The target is tRNA 2-thiouridine synthesizing protein B from Shewanella.

Target sequence: MKILHHICSSPSESNALACALRFFGPKDTLLLAGNAVTAALLPYWLNAMDGYDLCLMKADVDARGLTTQLTRFRQIDYAEFVALTLAHHKVISW

Starting minibinder: SEKEEEAIQLLEIVLPLLRDAVRTGDREPGRQISRLFEDEARYVSPARRRRYDRIFRRLRRAILN

Predicted starting complex, target first:
């Protein structure tokens, strides 16, 4: 089973990221979108996500002025997002 | 609260980014980062955010001018 975990809220807004990581399988992908992209700035969450297949929505990174700060992370556009959803058995939006 | 602590950590990371935007004159990133700061500050109690608000007002004024 390959699950795409789609997270749209920051750790300040909800427990969505914590929940997704608790149920994360070895073949799963983590996608940070919306305000969730700010989690990539937080040392605790960087540690918690270490070793996971992680990507960020580029449009959401750029909209928050974090383009240069988050360049080291894989960032995807909408076409790549569609490809990810098709490559996974299920998409969970937390 | 736990969410308040997460918000404070983010504000402490964002402030240097805002200072850098002011220093380099990167107006559009500066405005975007300012909005990010304001949005996140909502999760911090007024008593704890007062220091950040003081610094932020100074930096935002520099970006808008």
């Amino acid at each position: 089973m390959k699950i795409l975990h789609h997270i749209c809220s920051s750790p300040s807004e909800s427990n969505a990221l914590a929940c997704a990581l608790r149920f994360f399988g070895p073949k799963d992908t983590l996608l940070l979108a919306g305000n969730a992209v700010t989690a990539a700035l937080l040392p605790y969450w960087l540690n918690a996500m270490d070793g996971y297949d992680l990507c960020l929505m580029k449009a959401d990174v750029d909209a928050r002025g974090l383009t240069t700060q988050l360049t080291r992370f894989r960032q995807i556009d909408y076409a790549e997002f569609v490809a990810l959803t098709l490559a996974h058995h299920k998409v969970i939006s937390w | 609260s736990e969410k308040e602590e997460e918000a404070i950590q983010l504000l402490e990371i964002v402030l240097p980014l805002l200072r850098d935007a002011v220093r380099t004159g990167d107006r559009e990133p500066g405005r975007q980062i300012s909005r990010l700061f304001e949005d996140e500050a909502r999760y911090v109690s007024p008593a704890r955010r007062r220091r950040y608000d003081r610094i932020f007002r100074r930096l935002r004024r520099a970006i808008l001018n």

Every structure and binding outcome here comes from computational prediction, not from measurement.

Would you expect A7N+Q32K to loosen this binder's hold? Its Ala7 makes a backbone hydrogen bond with the target's Ser12, while its Gln32 hydrogen-bonds to the target's Asp62 backbone and lies against Ala63, Arg64 and Gly65. Yes, the predicted hold loosens sharply, and no reliable bound arrangement emerges. Asparagine may crowd the close approach to Ser12, or lysine may repel Arg64. The starting design remains the parent, the best design so far and the base for the next round.

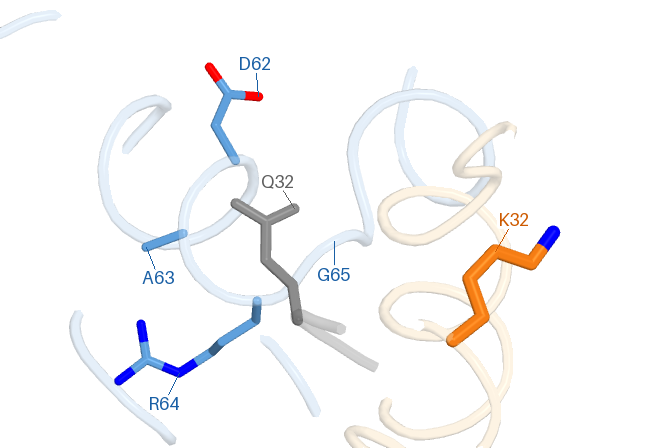
Q32K laid onto the parent's pose, with the old side chain gray, the new one orange, and the target's Asp62 through Gly65 blue. Only one of the repeated predictions is pictured each time, with dashes for its possible hydrogen bonds; a bond that most other predictions lack is treated as absent in the text.

Is the effect of E6M+A7L on affinity positive, negative, or null? Both sit on the binder's first helix, where Glu6 touches and hydrogen-bonds to the target's Trp45, and Ala7 meets its Ser12. Strongly negative, in the prediction. The binder finds no convincing placement. Enlarging Ala7 is again a suspect, though the lost glutamate could also matter.

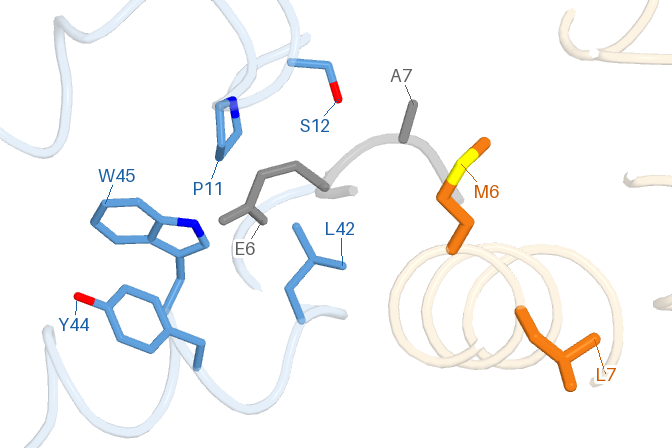
E6M+A7L laid onto the parent's pose, near the target's Ser12 and Trp45.

Could V14I+Y43H cost the binder some of its grip? Val14 has no steady target contact, while Tyr43, on the second helix, rests against the target's Ser12 and Glu13. Yes, the modelled grip loosens greatly. There is no trustworthy complex to inspect, but histidine's smaller, more polar ring may cover that loop less well.

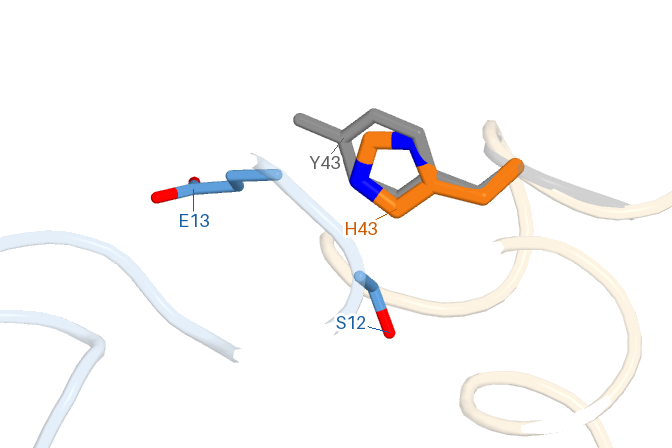
Y43H laid onto the parent's pose, beside the target's Ser12 and Glu13.

Does E6V+Q32Y reduce affinity? This round replaces the binder's hydrogen-bonding partners for the target's Trp45 and Asp62. Yes, predicted affinity falls steeply, leaving the binder's position uncertain. Valine may be too short to reach Trp45, or tyrosine too bulky at position 32, and their effects cannot be separated.

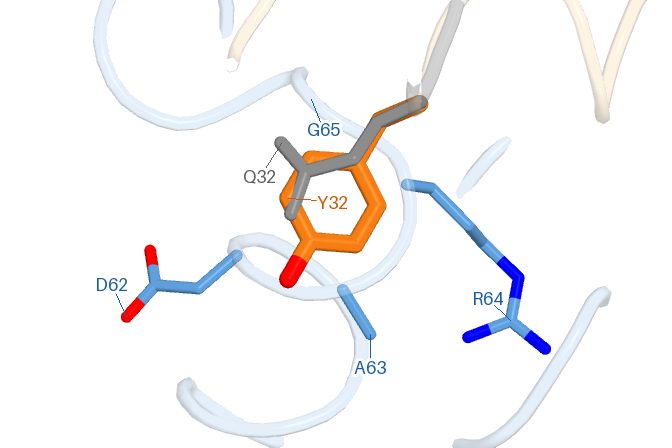
Q32Y laid onto the parent's pose, beside the target's Asp62 through Gly65.

Is binding better after E40N, or not? Glu40, on the binder's second helix, hydrogen-bonds to the target's Ser12. Not better: predicted binding is worse, with no dependable pose. Asparagine can form hydrogen bonds too, so the loss suggests that glutamate's reach or charge matters.

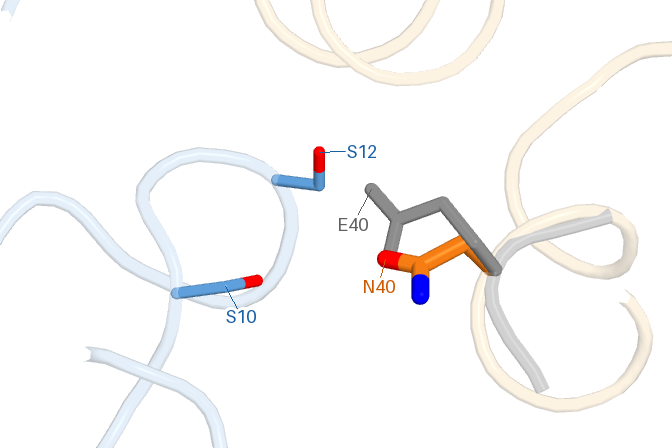
E40N beside the target's Ser10 and Ser12.

Would you expect L10M+L17K to loosen the hold? On the first helix, Leu10 nestles against the target's Thr38, Leu41 and Leu42, and Leu17 touches its Gln69. Yes, the computed hold is far looser, and the binder has no clear seat. Flexible methionine may fit the largely nonpolar patch less snugly, while lysine brings charge where leucine offered a greasy surface.

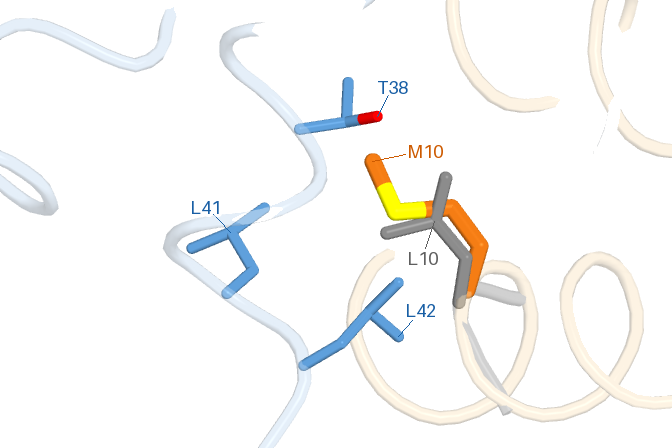
L10M laid onto the parent's pose, against the target's Thr38, Leu41 and Leu42.

Is the effect of E6Y+E40Y positive, negative, or null? Tyrosines replace the glutamates that hydrogen-bond to the target's Trp45 and Ser12. The predicted effect is strongly negative, and no reliable contacts can be read. Since changing Glu40 alone already hurts, its loss is a plausible contributor.

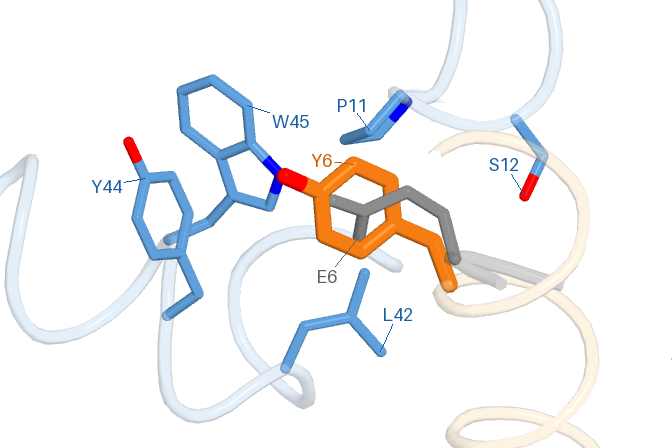
E6Y near the target's Pro11, Leu42, Tyr44 and Trp45.

Could E40S cost the binder some grip? Here Glu40, the partner of the target's Ser12, becomes a small polar residue. Yes, the predicted grip loosens severely, with no well-defined complex. Serine is probably too short, and with asparagine and tyrosine also faring poorly, a polar group alone seems insufficient.

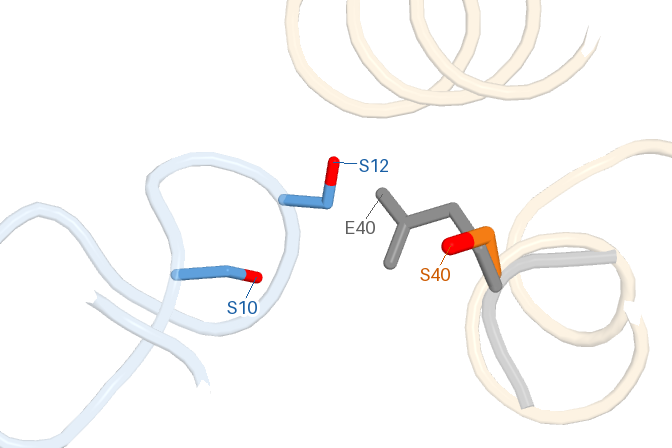
E40S beside the target's Ser10 and Ser12.

Is binding better after P29Q+Y43F, or not? On the second helix, Pro29 only grazes the target's Gly65, and Tyr43 lies against its Ser12 and Glu13. Far better, according to the prediction, and this variant becomes the parent. Gln29 now touches Gly65 and hydrogen-bonds to its backbone, while Phe43 keeps the loop contacts without a hydroxyl. The new bond, a helix relieved of proline, or a ring that is easier to bury could each contribute.

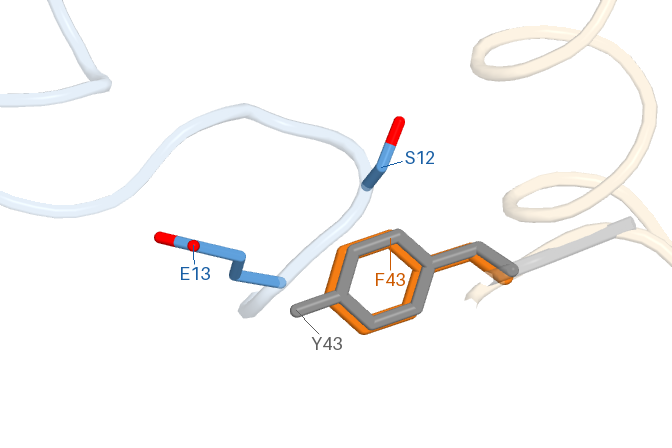
Y43F against the target's Ser12 and Glu13.

Does I33W+F43S reduce affinity? Ile33, also on the second helix, touches the target's Gly65, and Phe43 covers its Ser12 and Glu13. Yes, computed affinity drops a long way. Trp33 hydrogen-bonds to the Gly65 backbone, but Ser43 scarcely reaches Ser12. Among other shifts, the binder's Ala7 loses its bond to Ser12, and its Leu36 leaves the target's Thr38. Losing the ring at 43 or adding bulk at 33 may unsettle the fit.

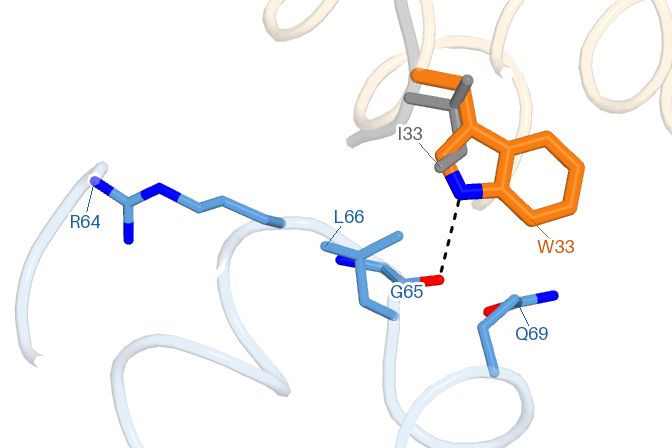
I33W near the target's Arg64, Gly65, Leu66 and Gln69.

Would you expect V14I+I33H to loosen the hold? In this parent, Val14 just brushes the target's Leu41, and Ile33 sits against its Gly65. No, the predicted hold tightens, and both mutations carry forward. His33 keeps the Gly65 contact and hydrogen-bonds to its backbone, as the binder's Gln29 lets go. Elsewhere, Glu40 adds a bond to the target's Ser10, while Glu6 and Leu36 gain packing against the target's Trp45 and Arg64, respectively. Ile14 makes no lasting contact, so histidine seems the likelier contributor, though neither mutation is tested alone.

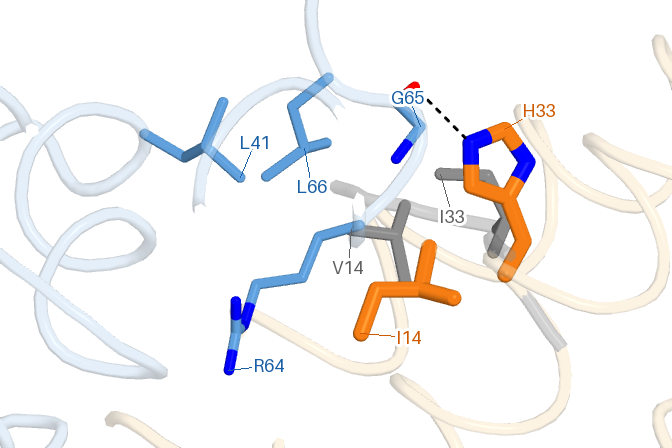
V14I+I33H with the target's Leu41, Arg64, Gly65 and Leu66.

Is the effect of E6Y alone positive, negative, or null? Glu6 leans on the target's Trp45 and hydrogen-bonds to it. Positive, in the prediction, making this the new parent. Tyr6 gives up the hydrogen bond but contacts the target's Pro11, Leu42, Tyr44 and Trp45, a nonpolar and aromatic cluster that probably suits a broad ring. This points toward E40Y as the trouble in E6Y+E40Y, although the parent has changed since.

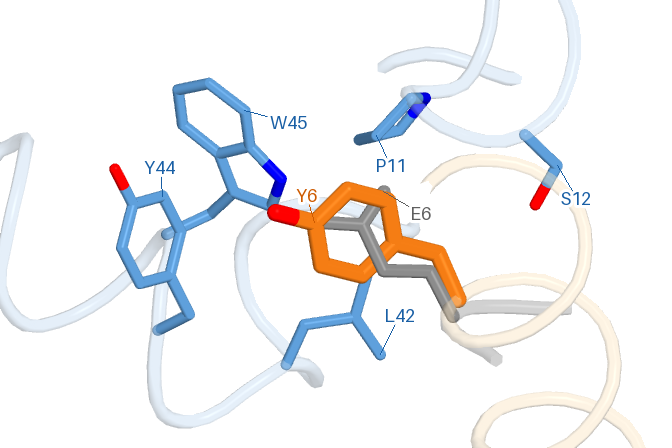
E6Y among the target's Pro11, Leu42, Tyr44 and Trp45.

Could Y6R+L10V cost the binder some grip? Tyr6 spans that cluster, and Leu10 meets the target's Thr38, Leu41 and Leu42. Yes, the modelled grip loosens. Arg6 retains only Leu42 and Tyr44, and Val10 reaches only Leu42. Nearby, the binder's Lys3, Ala7 and Gln9 each lose an interaction, suggesting that thinner nonpolar packing disturbs this stretch of the first helix.

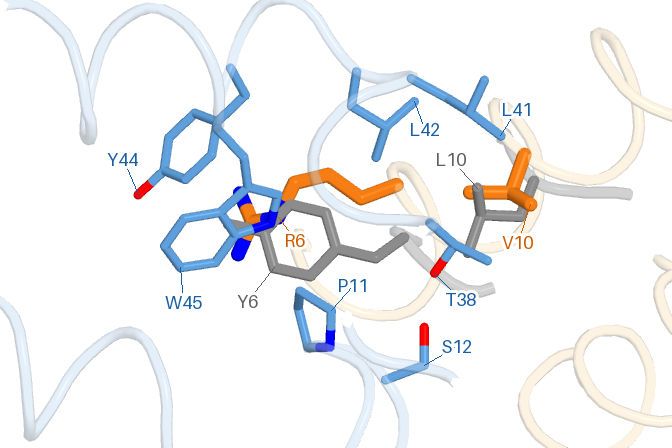
Y6R+L10V with the target's Pro11, Thr38, Leu41, Leu42, Tyr44 and Trp45.

Does Q32A reduce affinity? Gln32 hydrogen-bonds to the target's Asp62 backbone and lies along Ala63 through Gly65. No, predicted affinity stays about the same, and the parent is kept. Ala32 touches only Arg64, while the binder's Gln29 regains contact with Gly65, perhaps compensating. The Asp62 bond looks dispensable here, so the earlier pairs containing Q32K and Q32Y may have suffered from the incoming side chain or the accompanying mutation.

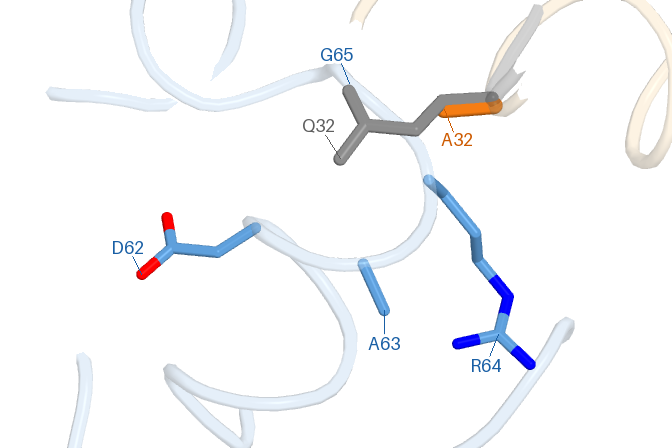
Q32A beside the target's Asp62, Ala63, Arg64 and Gly65.

Is binding better after K3Q+I63V, or not? Lys3 lies along the target's Ser12, Glu13 and Ser14, while Ile63, on the binder's third helix, has no steady contact. Not better: predicted binding is essentially unchanged, and the parent stays. Gln3 loses Glu13 but hydrogen-bonds to the target's Asn15, Val63 stays out of the interface, and the binder's Leu36 slips off the target's Thr38. The gain and losses may roughly cancel.

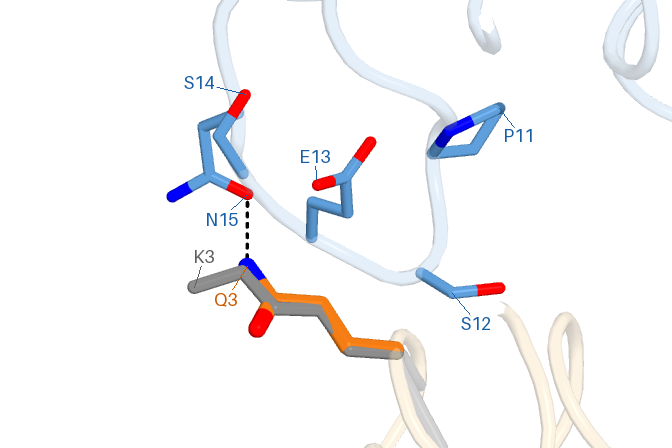
K3Q alongside the target's Pro11 through Asn15.

Would you expect K3Q by itself to loosen the hold? It removes a positive charge lying against the target's Ser12, Glu13 and Ser14. No, the computed hold is about the same, so the parent stands. Gln3 touches Ser12 and Ser14, this time without the Asn15 bond. Any attraction between lysine and Glu13 apparently adds little.

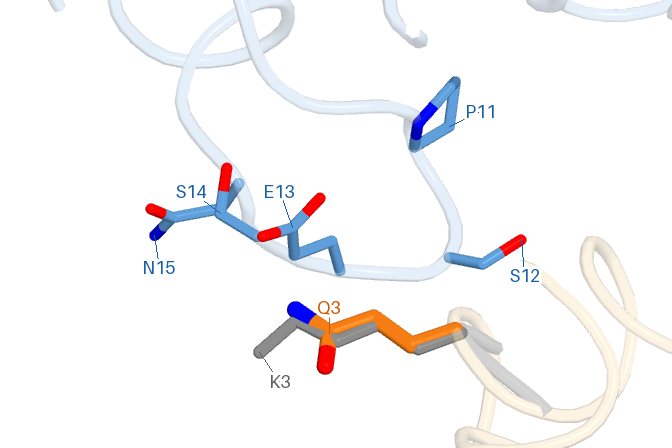
K3Q near the target's Ser12, Glu13, Ser14 and Asn15.

Is the effect of L17I positive, negative, or null? Leu17 rests against the target's Gln69, and isoleucine is the same size but branches closer to the backbone. The predicted effect is negative, and the mutation is dropped. Ile17 still touches Gln69, but the binder's His33 and Asp39 lose hydrogen bonds to the target's Gly65 and Asn35, and its Leu36 loses the target's Thr38. The local contact doesn't explain this; the altered shape may shift the second helix.

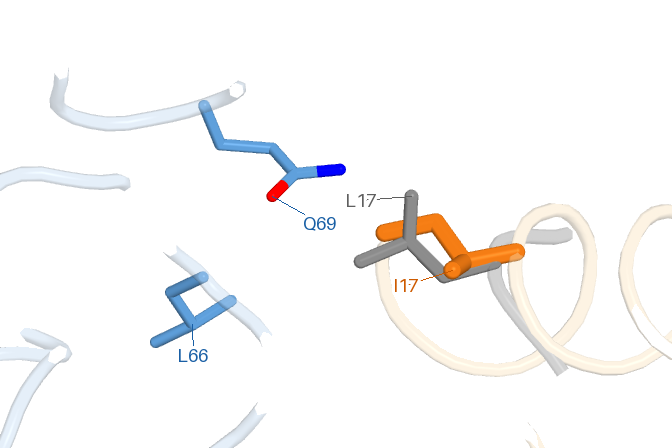
L17I beside the target's Leu66 and Gln69.

The best design overall carries E6Y+V14I+P29Q+I33H+Y43F. It has a confidently modelled interface and is predicted to bind far better than the start.

Final sequence: SEKEEYAIQLLEIILPLLRDAVRTGDREQGRQHSRLFEDEARFVSPARRRRYDRIFRRLRRAILN

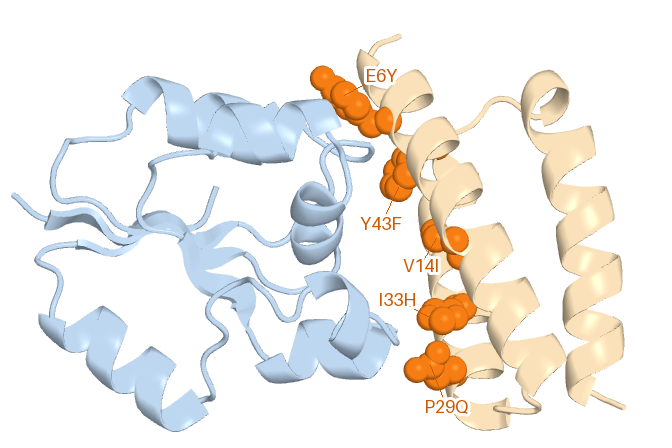
The final complex, with the target pale blue, the binder pale orange, and side chains that differ from the start as orange spheres.

On the binder's first helix, the predictions favor tyrosine at 6 against the target's Pro11, Leu42, Tyr44 and Trp45, a small alanine at 7 beside its Ser12, and leucines at 10 and 17 for its Leu41 patch and Gln69. On the second helix, they favor histidine at 33 to hydrogen-bond to the target's Gly65 backbone, glutamate at 40 to reach its Ser10 and Ser12, and phenylalanine at 43 to cover that loop. The binder's Leu36 and Asp39 add packing and a hydrogen bond, though neither is varied. Positions 3 and 32 are more forgiving, accepting glutamine and alanine, respectively.

The predictions argue against shortening Glu40 and removing its charge, or swapping Leu17 for isoleucine. Less certainly, because the evidence comes from paired mutations, they also disfavor enlarging Ala7, replacing Leu10, or putting a smaller polar residue at 43.